The target is a transposase from Bacilli, and the sequence shown may be one domain of it.
Target sequence: MLNRNFEAKKPNQKWFTDISYLNYGKGQKAYISAIIDRYDLSIVAYKVSKRNDLKLVMDTLRLALQNNDVSNTVIHSDRGFQYTSKHYKKYLDTNNVKISMS
Starting nanobody, numbered sequentially along the chain: EVQLQASGGGLVQAGGSLRLSCAASRSTGVFLTFGWYRQAPGKQRELVASIFIVGLTEYPDSVKGRFAISRDNAENTVYLQMNSLKPEDTAVYYCNTRRSGLREFWGQGTQVTVSS

Backbone model:
């Protein structure tokens, strides 16, 4: 069904999440966690941190869920260590958000 | 697997312009950041532009005001508009992106040569 093309037909159906970094100042990095709505490529939530850790991901996730109706949402990520953690899974399960990983 | 293809390099006279493009392979996700880097013979690779999905950009002083990075999120493509080119801009230009495991994915370079 949707798993072949990952299209979303309305807001909050399919979210993508990922982490990247930006260089700033001399030799400094800032890590960015973002959740993107596949429907219109809008940014659902993002957070920036000096540390690439689970807290960064969880803070981003909490912000996204508190501001949106996620009753029919699937969130997709790669298999990074943050997304395979038990805390990540438990939080999404408690909120009835389905998890997809590639 | 992410594959990046950079293009648009060439030979140009000083004061001229070039536009580089870099297309990322289809993916089930989106790319949060793209960067353009360059490396001249015998020098270390250096960042020349970066862009975040929210449109935030960063440039080193050496190219600020002359280079502009942009992106087309629907096509997973990043561009570098290079204006007022100088001979010291001569280098191989590379695009890159990063994923959550901080795995870096690099395109093949495209040569830019600026004649005096």
């Amino acid at each position: 069904m949707l798993n072949r093309n990952f299209e979303a037909k309305k807001p909050n159906q399919k979210w993508f999440t990922d982490i990247s970094y930006l260089n700033y100042g001399k030799g400094q990095k800032a890590y960015i966690s973002a959740i993107i709505d596949r429907y219109d490529l809008s940014i659902v939530a993002y957070k920036v941190s000096k540390r690439n850790d689970l807290k960064l991901v969880m803070d981003t996730l909490r912000l996204a869920l508190q501001n949106n109706d996620v009753s029919n949402t699937v969130i997709h990520s790669d298999r990074g260590f943050q997304y395979t953690s038990k805390h990540y899974k438990k939080y999404l399960d408690t909120n009835n958000v389905k998890i997809s990983m590639s | 697997e992410v594959q990046l293809q950079a293009s648009g390099g060439g030979l140009v006279q000083a004061g001229g312009s070039l536009r580089l493009s870099c297309a990322a392979s289809r993916s089930t996700g989106v790319f949060l950041t793209f960067g353009w880097y360059r490396q001249a013979p015998g020098k270390q690779r250096e960042l020349v532009a970066s862009i975040f999905i929210v449109g935030l950009t960063e440039y080193p002083d050496s190219v600020k005001g002359r280079f502009a990075i942009s992106r087309d999120n629907a096509e997973n493509t990043v561009y570098l508009q290079m204006n007022s080119l100088k001979p010291e801009d001569t280098a191989v230009y590379y695009c890159n992106t990063r994923r959550s495991g901080l795995r870096e994915f690099w395109g093949q370079g495209t040569q830019v040569t600026v004649s005096s």
The structures and the outcomes below are all computed, predicted and judged at the binding interface, not measured in a laboratory.

Q: The first candidate carries two CDR3 mutations, Arg99Val and Ser100Arg. In the baseline, Arg99 forms a salt bridge with the target's Asp18. Ser100 hydrogen-bonds to target residues Asp18 and Asp78, pairs backbone to backbone with Ile19, and touches Ile19 and Tyr83. What happens when the charge moves one position along?
A: The modelled interface deteriorates, and the baseline stays as it is. The prediction is too uncertain to show what Val99 and Arg100 touch. A likely reason is that valine cannot replace the salt bridge to Asp18, though the two mutations are not separated.

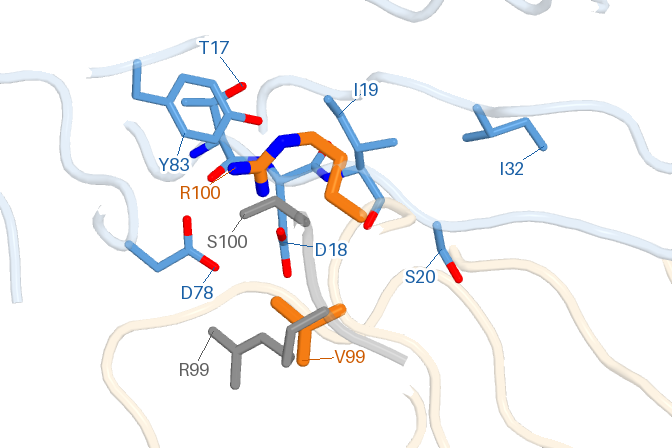
Binder mutations Arg99Val and Ser100Arg, old side chains gray and new ones orange, laid onto the baseline pose beside target residues (blue) including Asp18, Ile19 and Asp78. Throughout, dashed lines are the polar contacts of just the one model drawn; the description keeps to bonds found in a majority of the models.

Q: The next candidate combines Phe52Leu and Glu58Leu in CDR2 with Ser100Lys in CDR3. Phe52 rests against the target's Ile32, Glu58 only grazes Asn23 and Gly25, and Ser100 has the contacts just described. Does a lysine fare well among the target's acids?
A: The candidate is predicted to diminish binding, so none of its mutations is kept. The model gives no reliable placement for the new side chains. Perhaps the long lysine does not fit where the small serine sits, but three changes at once leave the cause open.

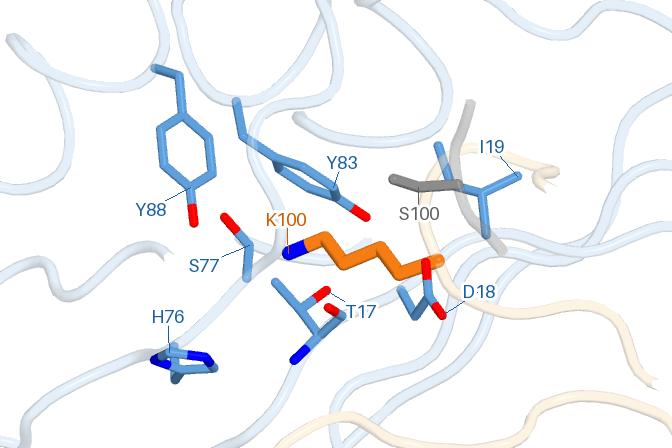
Ser100Lys on the binder, laid onto the baseline pose, with target residues Asp18, Ile19 and Tyr83 among those drawn.

Q: Now two CDR2 mutations, Ile53Tyr and Glu58Ile. Ile53 touches target residues Ile36 and Ile43, while Glu58 still only grazes Asn23 and Gly25. What might an aromatic ring and a greasy side chain add?
A: The modelled interface improves, and both mutations enter the baseline. Tyr53 keeps Ile36 and Ile43, adds Leu41, and its side chain hydrogen-bonds to Leu41's backbone. Ile58 now lies against the target's Leu22 and Tyr24, and the binder's Phe52 also reaches Tyr46. Nonpolar surface probably suits this patch better than a charge, although the pair shares the credit.

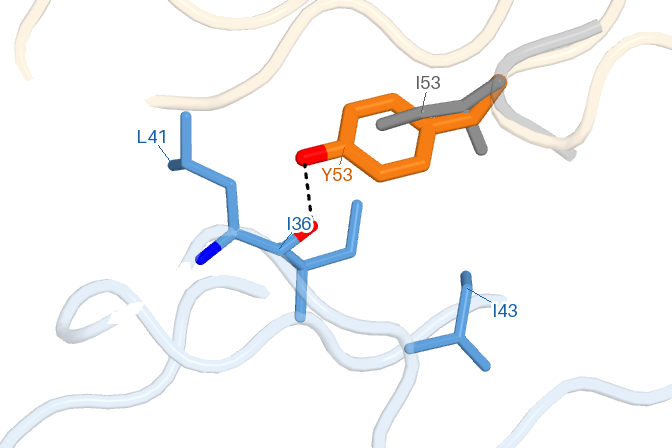
Ile53Tyr on the binder, facing target residues Ile36, Leu41 and Ile43.

Q: Phe52Leu returns, this time with Arg98Ile in CDR3. Phe52 touches the target's Ile32 and Tyr46. Arg98 hydrogen-bonds to Tyr21 and lies against it. Can the interface afford to give up that arginine?
A: This candidate is predicted to be beneficial, and both mutations are carried forward. Leu52 contacts target residues Leu22 and Ile32. Ile98 stays against Tyr21, and its backbone hydrogen-bonds to Ser20. Thr28 on the binder loses its contacts with His76. A nonpolar residue may simply sit more comfortably beside Tyr21, but the gain belongs to the pair.

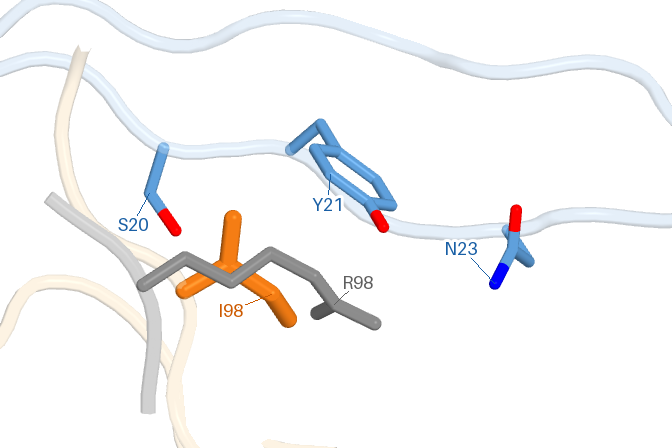
Arg98Ile on the binder, near target residues Ser20, Tyr21 and Asn23.

Q: Three mutations come together: Thr33Gln in CDR1, with Ile98Leu and Arg103Thr in CDR3. Thr33 hydrogen-bonds to the target's Ser20 and touches Ser20 and Leu22. Ile98 has the contacts it has just gained, and Arg103 makes a salt bridge with Asp78. How much change does this region tolerate?
A: Binding is predicted to diminish greatly, and the baseline is unchanged. No trustworthy contacts can be read for the new residues. Threonine cannot carry the charge that Arg103 offers Asp78, which may contribute, but no single mutation can be blamed.

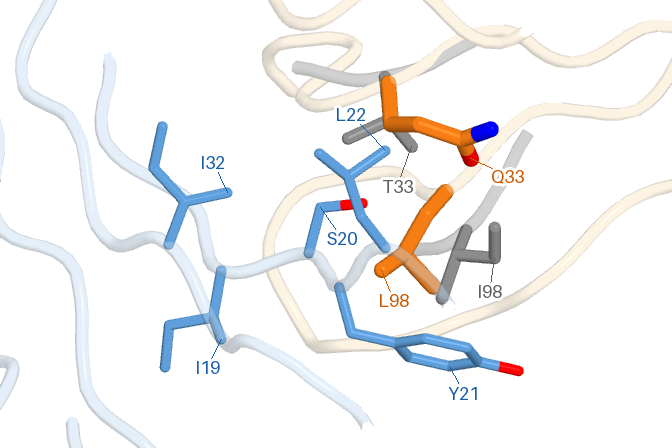
Thr33Gln and Ile98Leu on the binder, laid onto the baseline pose, with target residues including Ser20, Tyr21 and Leu22.

Q: The next candidate brings Ser50Ala and Tyr53Ser in CDR2 and Ser100Gln in CDR3. Ser50 hardly meets the target's Leu22. Tyr53 holds Ile36, Leu41 and Ile43. Ser100 bonds through its backbone to Asp18 and Ile19 and through its side chain to Asp78. Is a small polar residue enough at position 53?
A: The set is predicted to be strongly deleterious and is dropped. The predicted pose is too unsure to assign new contacts. Serine is far smaller than tyrosine and lacks its ring, so it probably cannot cover the same nonpolar patch; glutamine at 100 may also hurt.

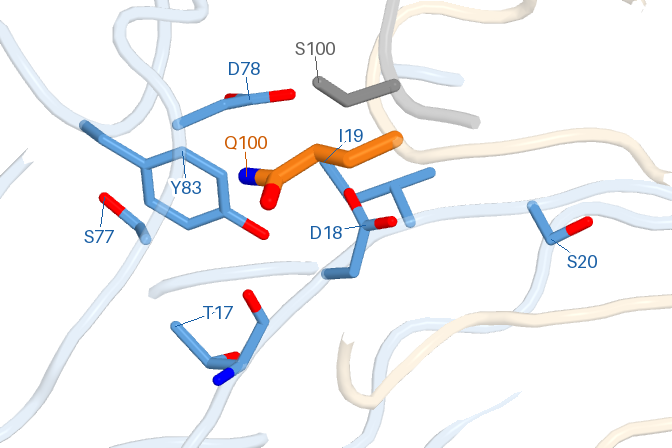
Ser100Gln on the binder, laid onto the baseline pose, with target residues Asp18, Ile19 and Asp78 among those drawn.

Q: A single mutation, Leu52Phe, restores the starting residue in CDR2. Leu52 touches the target's Leu22 and Ile32. Is the ring better here than the smaller side chain?
A: The modelled interface improves, and Phe52 joins the baseline. It keeps Ile32, gives up Leu22 and regains Tyr46. Because nothing else changes, the effect belongs to this position: the larger aromatic side chain probably suits the patch better.

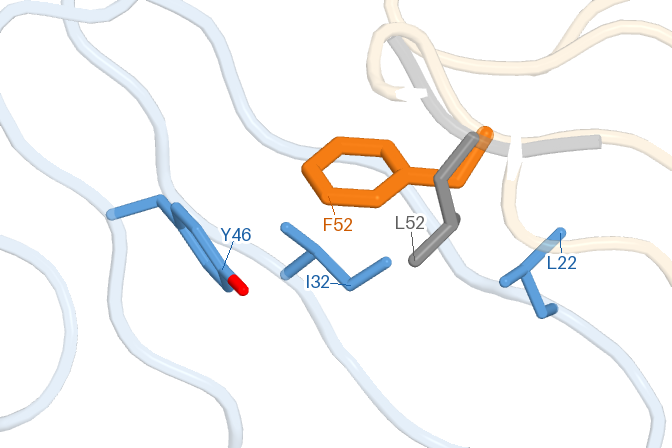
Leu52Phe on the binder, near target residues Leu22, Ile32 and Tyr46.

Q: What if three contact residues change at once, through Leu32Val in CDR1 and Phe52Asn and Tyr53Leu in CDR2? Leu32 touches the target's Asp18, Ile19, Ser20 and Ala34. Phe52 covers Ile32 and Tyr46, and Tyr53 holds Ile36, Leu41 and Ile43.
A: The modelled interface deteriorates sharply, and the baseline stands. Where the three new side chains settle is unclear. Polar asparagine is a poor match for the nonpolar surroundings of position 52, which is one plausible contributor among three.

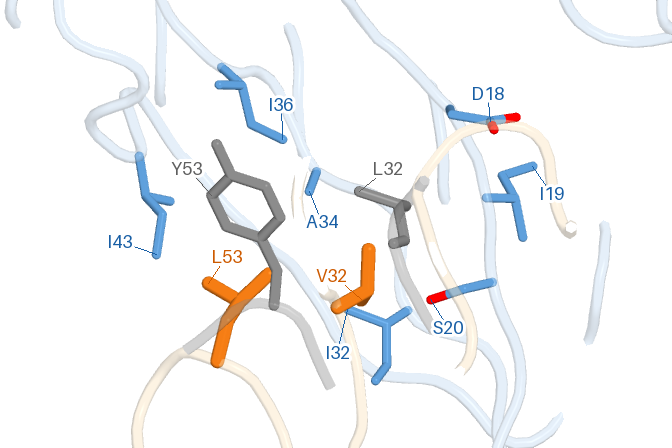
Leu32Val and Tyr53Leu on the binder, near target residues including Asp18, Ala34, Ile36 and Ile43.

Q: Consider Val54Gly alone, in CDR2. Val54 touches the target's Ile43. Does one modest contact matter?
A: It seems to, since the mutation is predicted to be strongly deleterious and is not kept. The model offers no dependable view of Gly54. Glycine has no side chain to lay against Ile43, and it can also loosen a loop; either may explain the loss in this baseline.

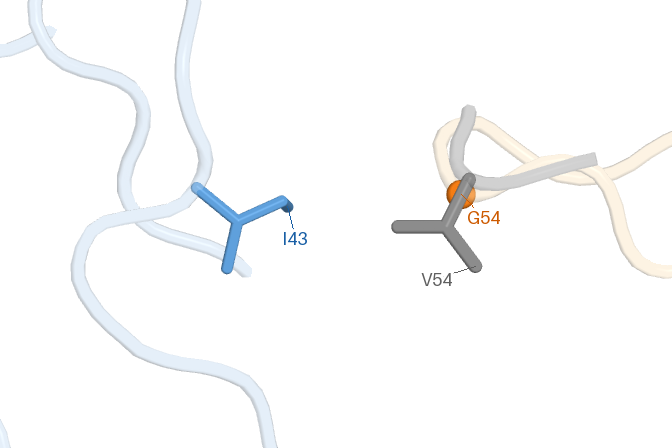
Val54Gly on the binder, laid onto the baseline pose, facing target residue Ile43.

Q: Leu32Val is now tried by itself. Leu32 sits in CDR1 against the target's Asp18, Ile19, Ser20 and Ala34. How much can a slightly shorter side chain change?
A: A great deal: the mutation is predicted to diminish binding severely, and Leu32 stays. Val32 has no lasting contact with the target, and the whole pose shifts. The binder's Phe31 moves onto Phe16, Thr17 and Asp18, while Thr33 loses its packing on Ser20, Phe52 loses Tyr46 and Ile58 loses Tyr24. Valine is probably too small to fill leucine's place.

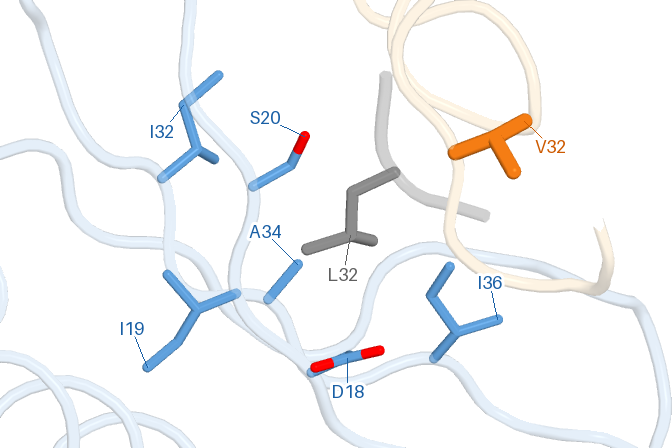
Leu32Val on the binder, near target residues including Asp18, Ile19, Ser20 and Ala34.

Q: Leu32Val appears again, alongside Arg26Lys in CDR1 and Tyr53Leu in CDR2. Arg26 has no lasting target contact, while Leu32 and Tyr53 keep the contacts described above. Could the companions rescue the valine?
A: They do not: the modelled interface is far worse, and nothing is carried forward. The new contacts cannot be read with any confidence. Val32 alone is already harmful in the predictions, so it probably accounts for much of this, while the shares of Lys26 and Leu53 remain unknown.

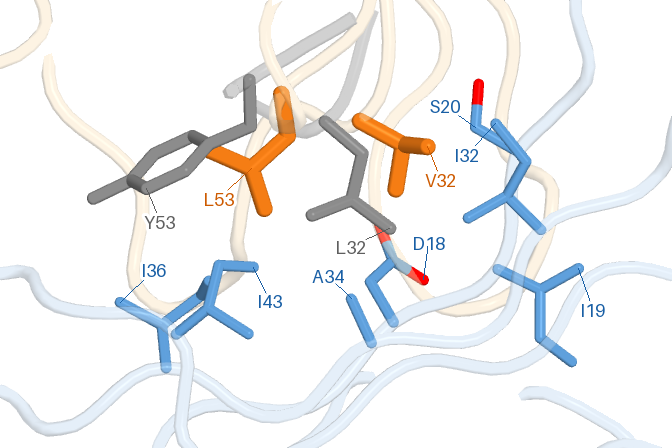
Leu32Val and Tyr53Leu on the binder, laid onto the baseline pose, with target residues including Asp18, Ala34, Ile36 and Leu41.

Q: This candidate pairs Gly29Phe in CDR1 with Tyr53Ile in CDR2. Gly29 only brushes the target's Phe16, and Tyr53 holds Ile36, Leu41 and Ile43. Can a new ring in one loop pay for a lost ring in another?
A: The pair is predicted to be deleterious, and the baseline is retained. Phe29 does reach target residues Phe16 and Asp18, but Ile53 keeps only Ile36 and Ile43. Phe52 also loses Tyr46. Isoleucine's side chain cannot form tyrosine's hydrogen bond to Leu41, a likely part of the cost.

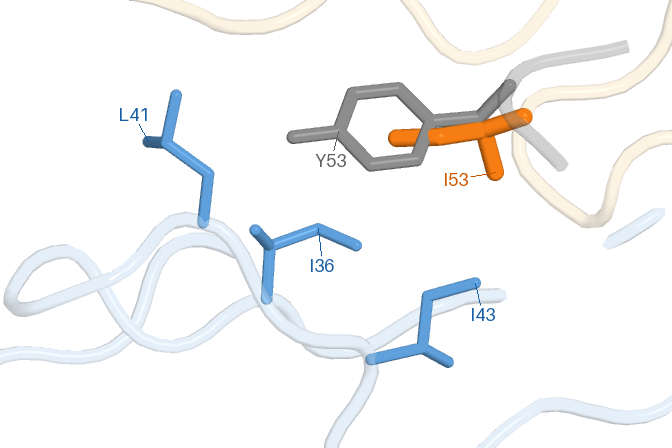
Tyr53Ile on the binder, facing target residues Ile36, Leu41 and Ile43.

Q: Thr33Val, Tyr53Leu and Ile98Leu now arrive together. Thr33 hydrogen-bonds to the target's Ser20 and touches Leu22, Tyr53 holds its usual trio, and Ile98 lies against Tyr21 with its backbone bonded to Ser20. Will an all-nonpolar set do?
A: Binding is predicted to be much weaker, so the set is rejected. The model leaves the new side chains without a clear position. Neither valine at 33 nor leucine at 53 has a side chain able to hydrogen-bond, which may matter at both sites.

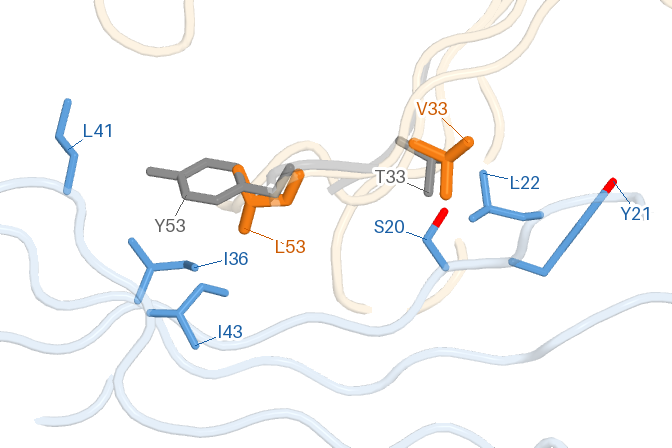
Thr33Val and Tyr53Leu on the binder, laid onto the baseline pose, with target residues including Ser20, Leu22 and Leu41.

Q: Next come Leu32Phe in CDR1 and Phe52Thr and Ile58Thr in CDR2. Leu32 touches Asp18, Ile19, Ser20 and Ala34 of the target, Phe52 covers Ile32 and Tyr46, and Ile58 rests on Leu22 and Tyr24. Does a larger residue at 32 make up for smaller ones nearby?
A: The modelled interface deteriorates heavily, and all three mutations are discarded. No settled contacts emerge. Two threonines give the target's nonpolar residues less greasy surface to meet, a probable factor, though Phe32 may be harmful too.

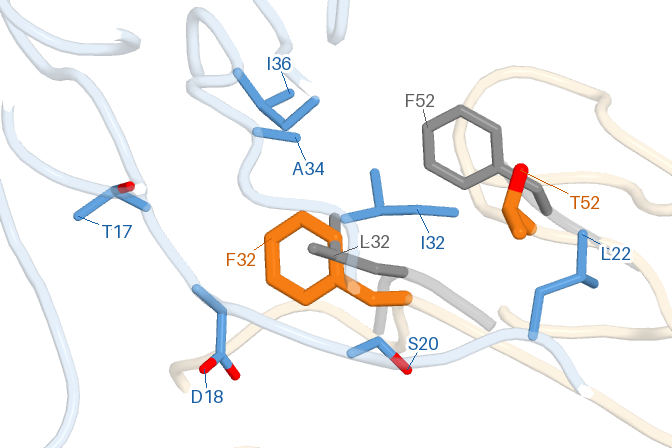
Leu32Phe and Phe52Thr on the binder, near target residues including Asp18, Ser20, Ile32 and Ala34.

Q: How conservative can a set of mutations be and still matter? Here are Thr33Ser, Tyr53Ile and Ile98Leu, with the old residues making the same contacts as before.
A: These are predicted to be strongly deleterious together, and the baseline holds. The binder adopts a different pose. Ser33 has no stable contact, Ile53 moves to the target's Leu22 and Ile32 with its backbone bonded to Ser20, and Leu98 ends up on Ile43. The original arrangement is lost, but which mutation triggers this is not clear.

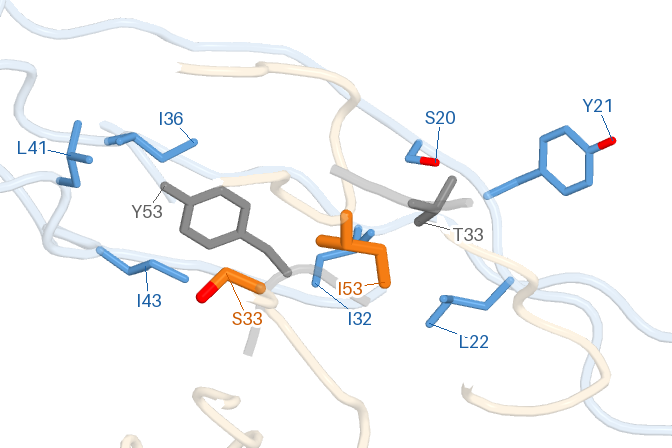
Tyr53Ile and Thr33Ser on the binder, near target residues including Ser20, Leu22, Ile36 and Leu41.

Q: Gly29Phe and Val54Gly both return, joined by Phe31Leu in CDR1. Gly29 brushes the target's Phe16, Phe31 has no lasting contact, and Val54 touches Ile43. What does the combination do?
A: It is predicted to boost binding, and all three mutations enter the baseline. Phe29 lies against Phe16, Leu31 still has no stable contact, and Gly54 barely meets Ile43. Elsewhere on the binder, Leu56 reaches the target's Leu22, and Arg99 packs against Asp18 and adds a salt bridge with Asp78. These gains may outweigh the lost valine contact, but the credit cannot be divided.

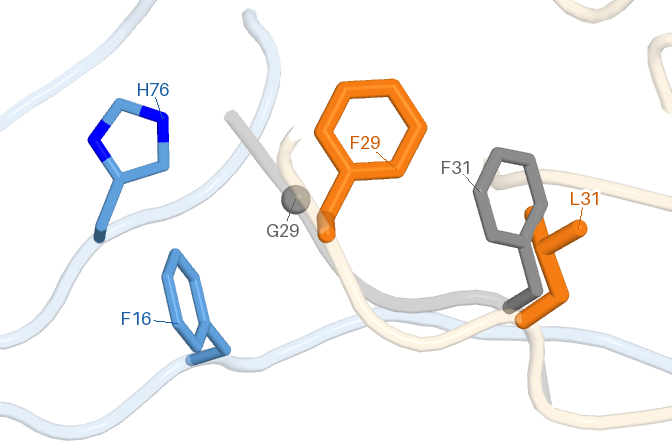
Gly29Phe and Phe31Leu on the binder, near target residues Phe16 and His76.

Q: Finally, Thr28Phe and Val30Leu in CDR1 join Leu102Trp in CDR3. Thr28 grazes the target's Phe16, Val30 touches Ile36, and Leu102 touches Tyr21 and Tyr31. Is bigger better?
A: The modelled interface deteriorates, and the baseline survives. Yet Leu30 adds Leu41, and Trp102 reaches Ile19, Ser20, Tyr21, Tyr31 and Asn52, while Phe28 still only grazes Phe16. The contacts do not explain the loss.

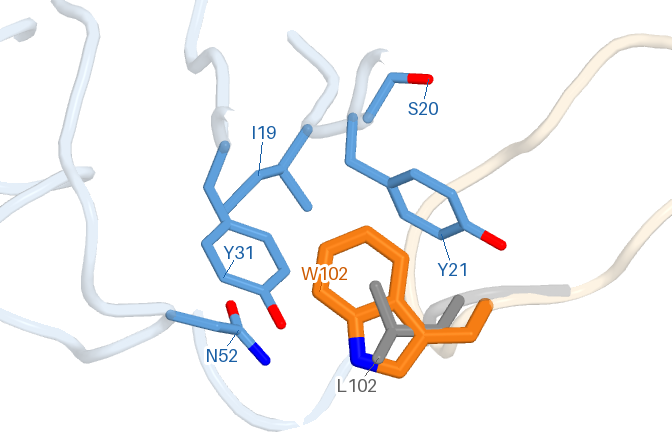
Leu102Trp on the binder, near target residues Ile19, Ser20, Tyr21, Tyr31 and Asn52.

The best design is therefore the one with Phe29, Leu31 and Gly54 added to the earlier Tyr53, Ile58 and Ile98, with Phe52 back as at the start. It is predicted to be far better than the starting nanobody.
Final nanobody: EVQLQASGGGLVQAGGSLRLSCAASRSTFVLLTFGWYRQAPGKQRELVASIFYGGLTIYPDSVKGRFAISRDNAENTVYLQMNSLKPEDTAVYYCNTIRSGLREFWGQGTQVTVSS

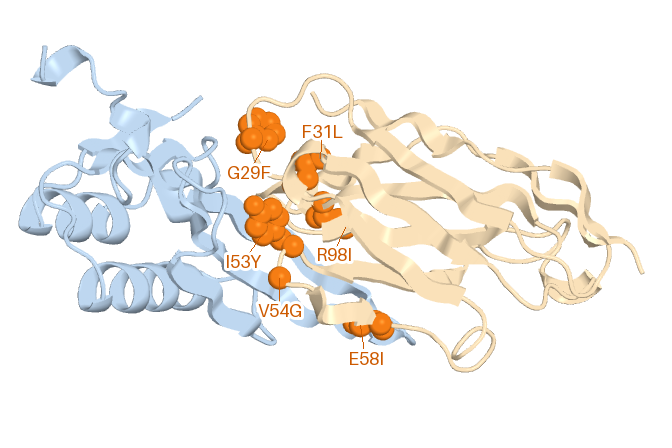
The final complex, with the target pale blue, the binder pale orange and the side chains that differ from the start shown as orange spheres.

What does this target want from a binder? The predictions favor a nonpolar, partly aromatic CDR2 against its nonpolar strand and loop residues. Phe52 suits Ile32 and Tyr46, and is preferred to leucine in a direct comparison. Tyr53 covers Ile36, Leu41 and Ile43 and bonds to Leu41's backbone; every candidate that replaces it does worse, though always with other mutations present. Ile58 seems to suit Leu22 and Tyr24, with the same caveat.

In CDR1, the predictions favor keeping Leu32, since valine alone is strongly harmful and phenylalanine fails in company. Thr33, small and able to hydrogen-bond to Ser20, also looks worth keeping, though its replacements are never tested alone.

In CDR3, the target's Asp18 and Asp78 favor positive charge at Arg99 and Arg103, while a small Ser100 beside them appears safer than arginine, lysine or glutamine. Ile98 works beside Tyr21, and leucine there appears only in failing sets. Avoid assuming that more contact means a better design, as the Trp102 candidate shows, or that a mutation behaves the same everywhere: Gly54 is harmful alone, yet belongs to the best design alongside Phe29 and Leu31.